Mutating a minibinder against KdsD

The target was the bacterial arabinose 5-phosphate isomerase KdsD, modelled with this sequence: MKRIRDIVGSRTEVYTVQKTDSVRRAAQEMTRRNVRAISVMDGDRLVGILSEWDIMTKVVAEGRDPDTTRVEEIMTPDPMTATPEATYAECLVTMLANDFQHLVVVTPEGKVLGTVSLGDLLSLDKKERDEALEFYEHFFQVY

The starting binder, and first template, was: DPNFIITEEDIREYFQQIFDARNDKAALRRLASKFHRMAIEARDQYTKDLLYEIALQAYLRALSL

This is the structural model for those sequences.
């Protein structure tokens, strides 16, 4: 069983913004890092997640000024989190059941290790996923 | 039931249910939700992990339709 630490353990950088940052600043950071969502912090405390969808629907579509709108005003507060020991299946099922596109990996001590998208988890080696499915069907002889 | 421990017979039955529903998106989503709730409730870690895998297979099949 693959665990979330297998995704975040290969990453060397953690990208975040502060809740008081302007939306423009956050969008610039997301663009520079080539990410579609970013963890939002209040000091060292995780308080939210900001997505490109939030910016488009809550700022651009609403005609708000990205220089004066703060991230905390449009972010998703209290985002879905997982520990590094959570399995891929647990995270995928939870995300699919709740229409969550992102989760934040947080240690039991509260340290943010990174953001994982539904796409990241679904982009497992297709061959490995196909082999796992084939193994279950063969082993259990599904009728 | 938090004391449920999945058996090999249960596994066969659950995959049979998914197979029987394989072309019915709504039925697959209902099965996925059922297995998800069972996984949340289970205390046995092996049972919990396997129920999440089974729920995931139902969700993925439903998504493909």

All structures and outcomes here came from computation, and none was measured.

The p.Arg12His + p.Phe15Leu + p.Gln16Lys + p.Tyr52Trp variant, modelled with the target, was seemingly a far weaker binder. In the template, Phe15 on helix 1 lay against target Tyr136, and Tyr52 on helix 3 covered target Ala89, Glu90 and Val93. The variant had no reliable placement, so resizing these rings was only a possible cause.

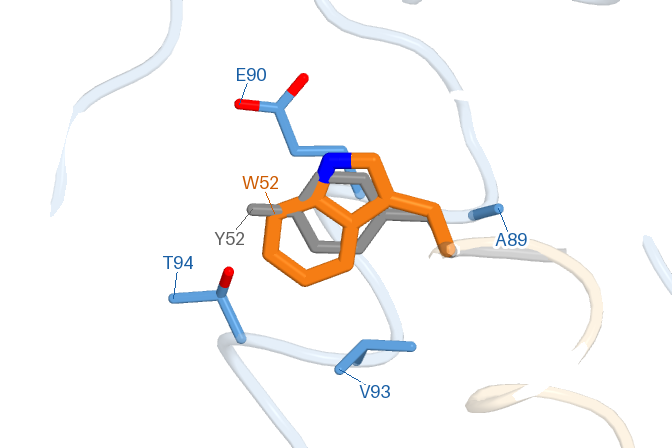
The p.Tyr52Trp site by target Ala89, Glu90, Val93 and Thr94, with the old side chain gray, the new one orange and target residues blue. In every panel, a dashed line is a polar contact in that particular model; the text goes by what most predictions agree on, which may be fewer bonds.

Against the target, p.Ile11Lys + p.Phe19Val + p.Tyr52Ile + p.Leu56Glu was predicted to perform far worse than the template, and its position was uncertain. Binder Phe19 had touched target Val142, while Leu56 had nestled against target Ala89, Leu92 and Val93. Burying glutamate among such nonpolar groups is usually costly, though shrinking both aromatic residues could also have mattered.

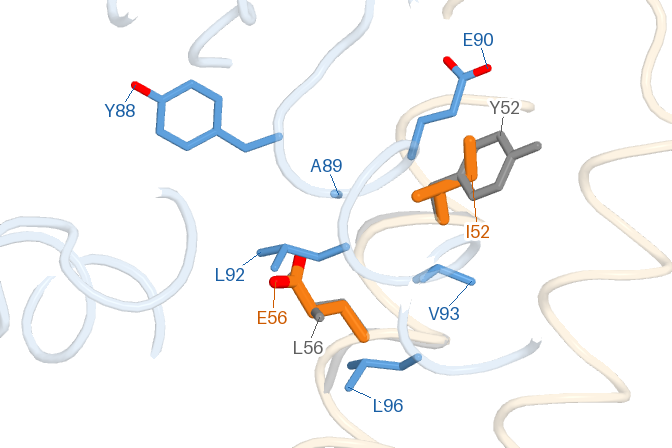
The p.Leu56Glu + p.Tyr52Ile sites, overlaid on the template's pose, near target Ala89, Glu90, Leu92 and Val93.

For the binder carrying p.Gln16Glu, predicted association was on par with the template. On helix 1, glutamine had grazed target Tyr143, whereas the similarly sized glutamate leaned on target Phe140. The new contact brought no clear advantage, and the mutation was not kept.

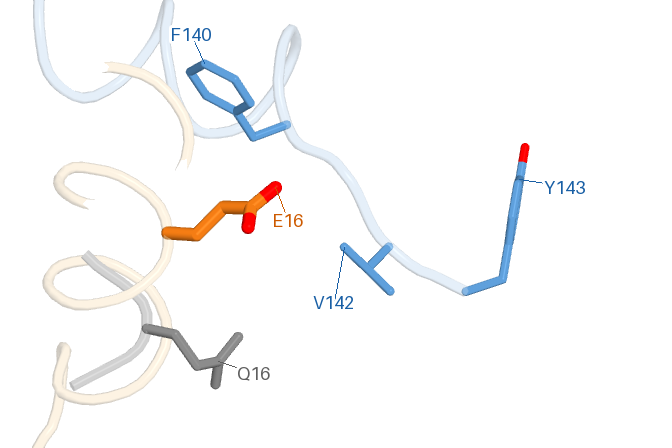
The p.Gln16Glu site beside target Phe140, Val142 and Tyr143.

Versus the template, p.Ile11Leu + p.Phe15Ile + p.His36Asp + p.Leu56Tyr was expected to be much the weaker binder. His36, on binder helix 2, had shared target Val93 with Leu56. A negative charge and a bulky ring may have suited that hydrophobic spot poorly, but the binder's Phe15 was gone too, and no dependable structure emerged to separate the effects.

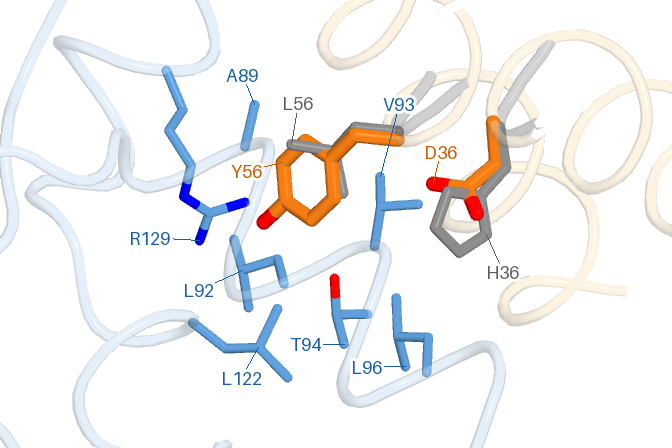
The p.Leu56Tyr + p.His36Asp sites, overlaid on the template's pose, near target Ala89, Leu92, Val93 and Leu96.

The modelled p.Arg12Ser + p.Phe15Val + p.Ala55Lys + p.Tyr59Glu variant appeared to bind far more weakly, and could not be placed with confidence. On binder helix 3, Ala55 had sat against target Val93, and Tyr59 across target Val93, Leu96 and Ala97. Both became charged, plausibly a poor match for that greasy surface, while valine at binder position 15 offered less reach toward target Tyr136.

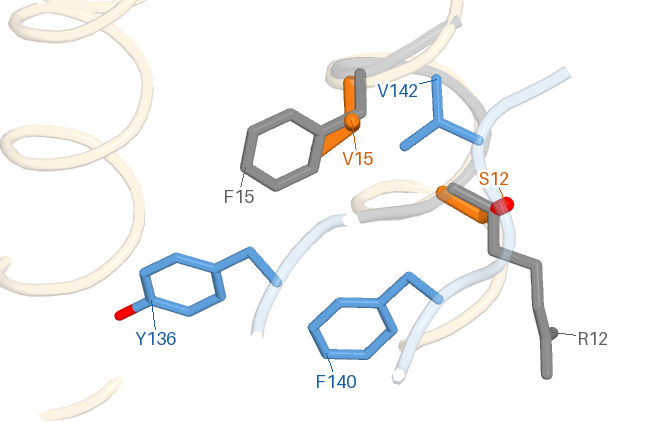
The p.Phe15Val + p.Arg12Ser sites, overlaid on the template's pose, near target Tyr136, Phe140 and Val142.

The p.Gln57Met variant was predicted to perform worse than the template. This helix 3 residue went from brushing target Leu133 to brushing target Ala132. Methionine found little to pack against, but such faint contacts did not explain the decline.

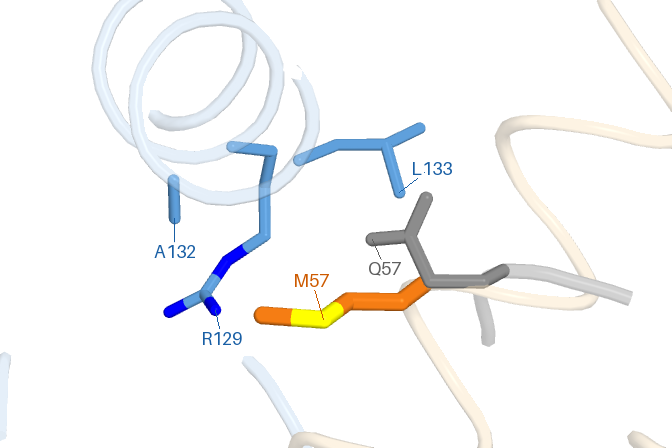
The p.Gln57Met site near target Arg129, Ala132 and Leu133.

With p.His36Lys + p.Leu50Lys + p.Tyr52Phe + p.Tyr59Leu, predicted association was strongly disfavored relative to the template. Binder His36, Tyr52 and Tyr59 had all met target Val93, whereas Leu50 had no stable partner. Altering so much of the cover around that valine may have been responsible, though the variant's arrangement was too uncertain to tell.

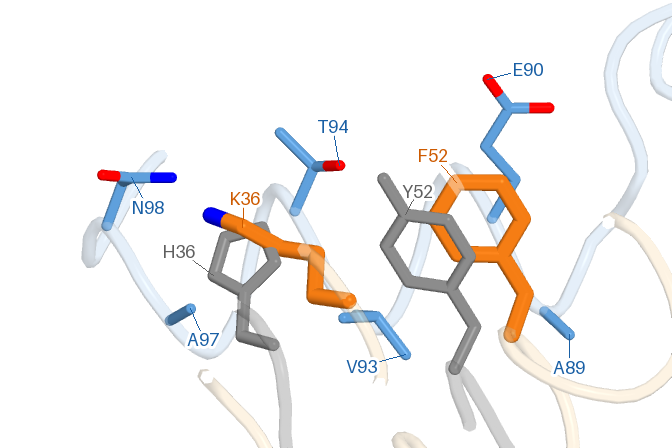
The p.Tyr52Phe + p.His36Lys sites near target Ala89, Glu90, Val93 and Ala97.

Next to the template, p.Arg12Met + p.Phe15Leu + p.Phe19Leu + p.Glu53Met was predicted to be a much weaker binder, again without a trustworthy pose. Helix 1 lost the rings that had met target Tyr136 and Val142, and helix 3 lost the glutamate beside target Ala89. Every replacement was hydrophobic, which suggested that greasiness alone was insufficient.

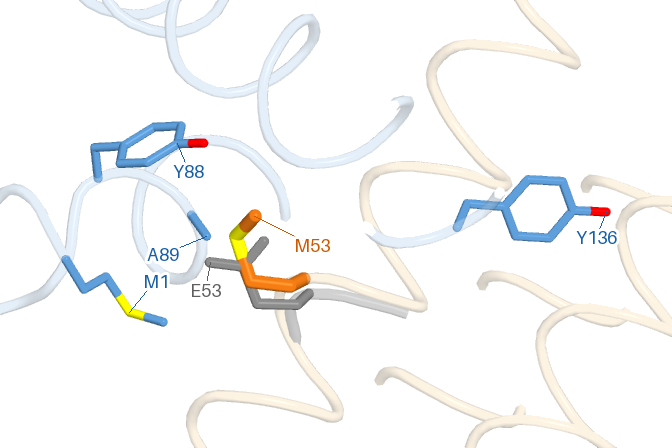
The p.Glu53Met site near target Met1, Tyr88, Ala89 and Tyr136.

In the model, p.Phe15Ala + p.Tyr52Ser + p.Glu53Gln + p.Leu60Tyr seemed to weaken binding greatly. The binder's rings against target Tyr136 and Val93 gave way to tiny side chains, probably sacrificing buried surface. Binder Leu60 had only skimmed target Leu122, and with no settled pose its replacement could not be judged.

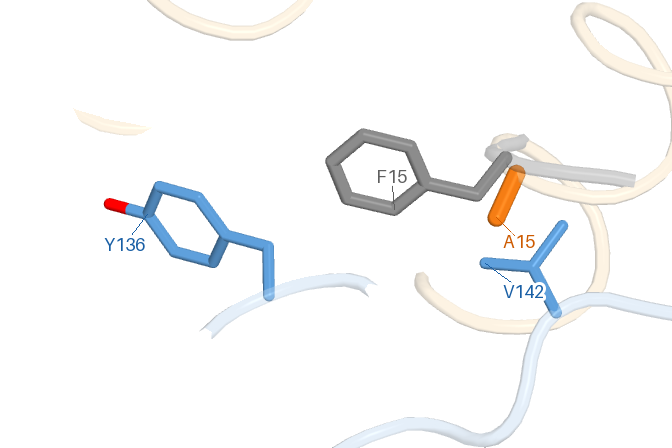
The p.Phe15Ala site, overlaid on the template's pose, near target Tyr136 and Val142.

Against the target, p.Leu56Ala was computed to perform about as well as the template. Alanine retained the contact with target Ala89 but no longer reached Leu92 or Val93. Binder Leu60, a helical turn away, picked up target Leu92 and may have compensated. The starting design remained the template.

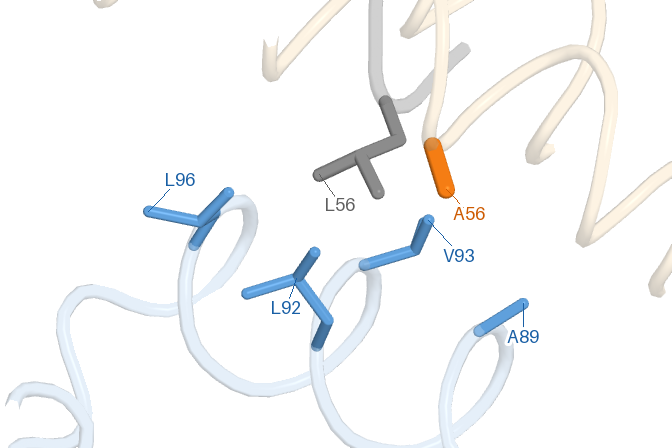
The p.Leu56Ala site facing target Ala89, Leu92, Val93 and Leu96.

For p.Arg12Glu + p.Leu50Met + p.Gln57Asn + p.Leu63Met, predicted association was favored over the template. Binder Glu12 rested on target Phe139, where arginine had only grazed Phe140. On helix 3, Met50 lightly touched target Met1, Asn57 had no lasting contact, and Met63 reached target Leu96 as binder Tyr59 let go of it. Flexible methionines may have helped extend the packing, but no mutation could be credited alone. This variant became the template.

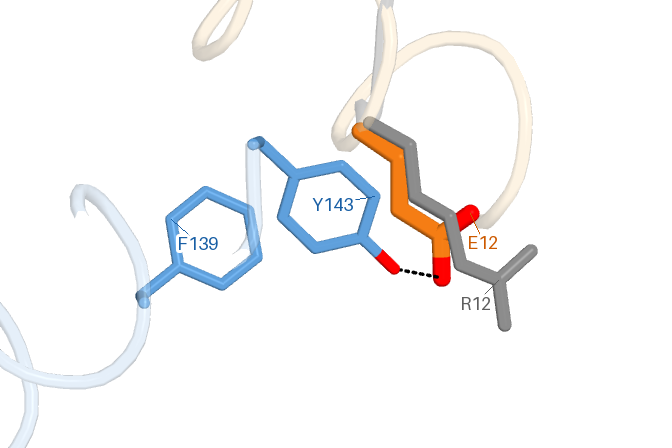
The p.Arg12Glu site near target Phe139 and Tyr143, with the earlier binder overlaid on the variant's pose.

Versus that template, p.Phe15Tyr + p.Gln16Glu + p.Leu28Pro + p.Asn57Met was predicted to be the stronger binder. Binder Phe15 had by now been resting on target Phe140, and tyrosine spanned both Tyr136 and Phe140. Binder Glu16 also met target Phe140, while Pro28 on helix 2 stayed out of the interface. Binder Met57 settled on target Leu133 and Tyr136, and the unchanged Phe19 gained both of those along with Glu137.

Broader packing along this target helix was a plausible explanation. In the starting design, Glu16 alone had made no clear difference and Met57 alone had fared worse, so either context mattered or the other mutations supplied the gain. The whole set was carried forward.

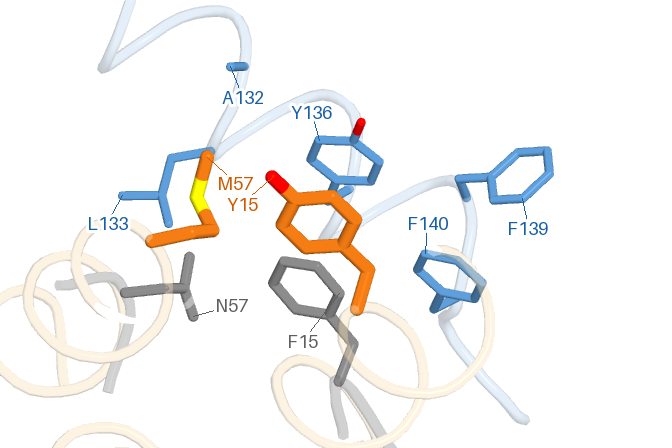
The p.Phe15Tyr + p.Asn57Met sites near target Ala132, Leu133, Tyr136 and Phe140.

The p.Glu16Arg + p.Met50Asp + p.Glu53Gln + p.Met57Arg variant was seemingly no different as a binder in the model. The pose shifted: binder Gln53 hydrogen-bonded to target Tyr88, and Arg57 formed a salt bridge with target Asp125 but lay against the like-charged Arg129. Binder Arg16 and Asp50 had no steady partners, Tyr15 left target Phe140, and Phe19 left target Leu133 and Tyr136. Polar gains may have been offset by repulsion and lost packing, and the template stood.

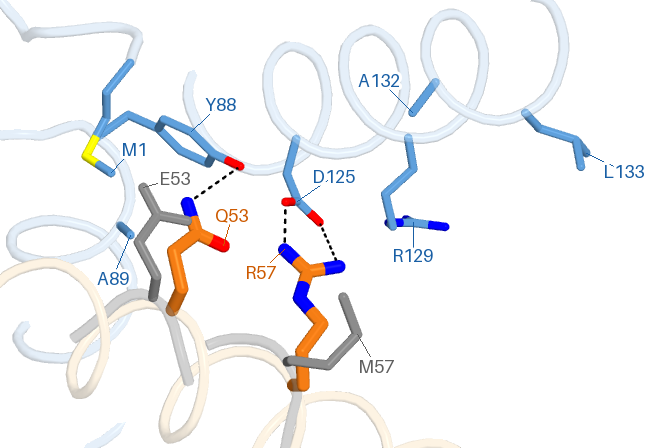
The p.Met57Arg + p.Glu53Gln sites near target Tyr88, Ala89, Asp125 and Arg129.

Against the target, p.Leu60Tyr was predicted to outperform the template. This helix 3 leucine had leaned on target Arg129. Tyrosine kept that contact, extended to target Asp125 and Leu133, and hydrogen-bonded to Asp125. A ring tipped with a hydroxyl apparently suited this mixed charged and nonpolar patch, even though binder Met57 lost target Leu133 and Tyr136, and Arg61 stopped packing on target Glu137. The mutation joined the template, having earlier appeared in a poorly ranked combination that also removed Phe15 and Tyr52.

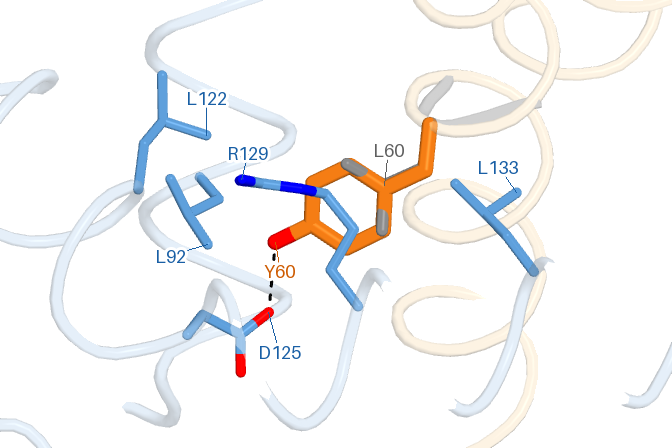
The p.Leu60Tyr site near target Leu122, Asp125, Arg129 and Leu133.

For the binder carrying p.Tyr15Arg + p.Glu16Gln + p.Tyr60Leu + p.Arg61Gln, predicted association was heavily disfavored. Binder Arg15 held target Phe140 but lost Tyr136, and Gln16 only brushed Phe140. Binder Leu60 kept just target Arg129, giving up the hydrogen bond, while Gln61 lost arginine's salt bridge to target Glu137. Binder Phe19 and Met57 also shed contacts, although Met63 regained target Leu96. Undoing the helpful Tyr60 probably contributed, but the other shares were unresolved.

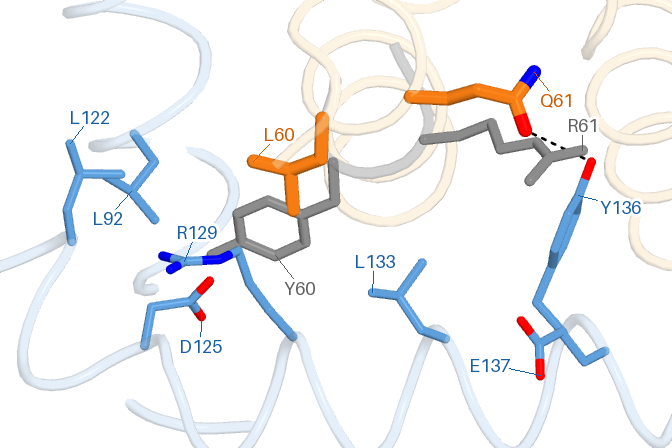
The p.Tyr60Leu + p.Arg61Gln sites near target Asp125, Arg129, Leu133 and Glu137.

Versus the template, p.Tyr52Phe was predicted to be an equally good binder. Phenylalanine covered target Ala89, Glu90 and Val93 just as tyrosine had, suggesting that the hydroxyl was dispensable. The mutation was not adopted.

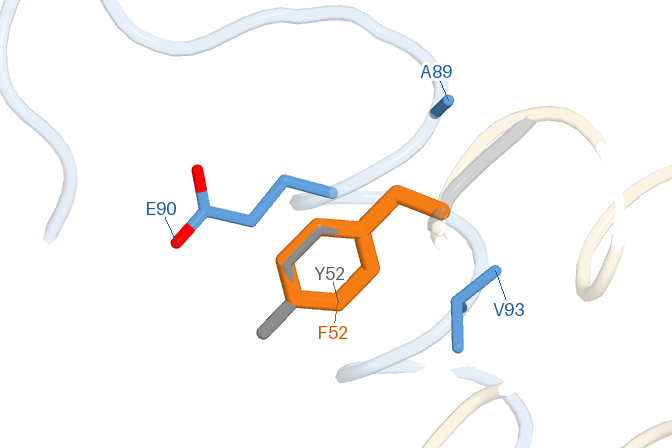
The p.Tyr52Phe site against target Ala89, Glu90 and Val93.

The best design carried p.Arg12Glu + p.Phe15Tyr + p.Gln16Glu + p.Leu28Pro + p.Leu50Met + p.Gln57Met + p.Leu60Tyr + p.Leu63Met. It was predicted to bind far better than the start, with a confidently modelled interface.

Its sequence was: DPNFIITEEDIEEYYEQIFDARNDKAAPRRLASKFHRMAIEARDQYTKDMLYEIALMAYYRAMSL

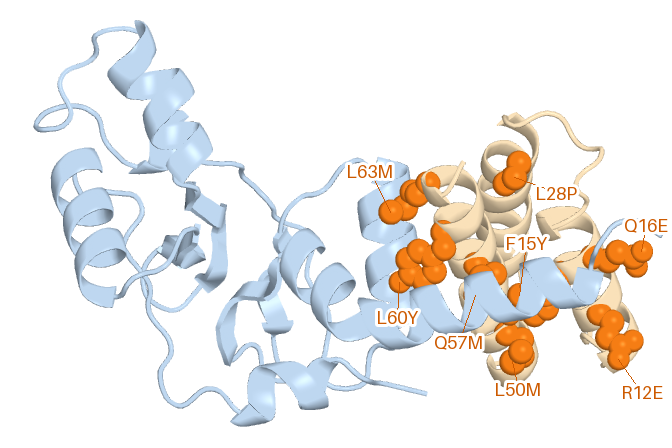
The final complex, with the target pale blue, the binder pale orange and side chains that differ from the start as orange spheres.

The predictions favored a binder that covered two helical patches. Around target Val93, the binder used His36, Tyr52, Ala55, Leu56 and Tyr59, with Glu53 on target Ala89 and Asp49 on target Met1 alongside. Binder position 52 accepted tyrosine or phenylalanine, and position 56 leucine or alanine. Along target Leu133 to Phe140, the models favored aromatic rings at binder positions 15 and 19, flanked by Glu16 on target Phe140 and Met57 on Ala132. Tyrosine at binder position 60, bonded to target Asp125, was the only improvement isolated to a single mutation, and binder Arg61 supplied a salt bridge to target Glu137.

The predictions argued against removing the rings at binder positions 15, 19, 52 and 59, and against introducing charge at positions 36, 55, 56 or 59 around target Val93. Those warnings came from combined mutations, so they applied more firmly to each patch than to any single residue.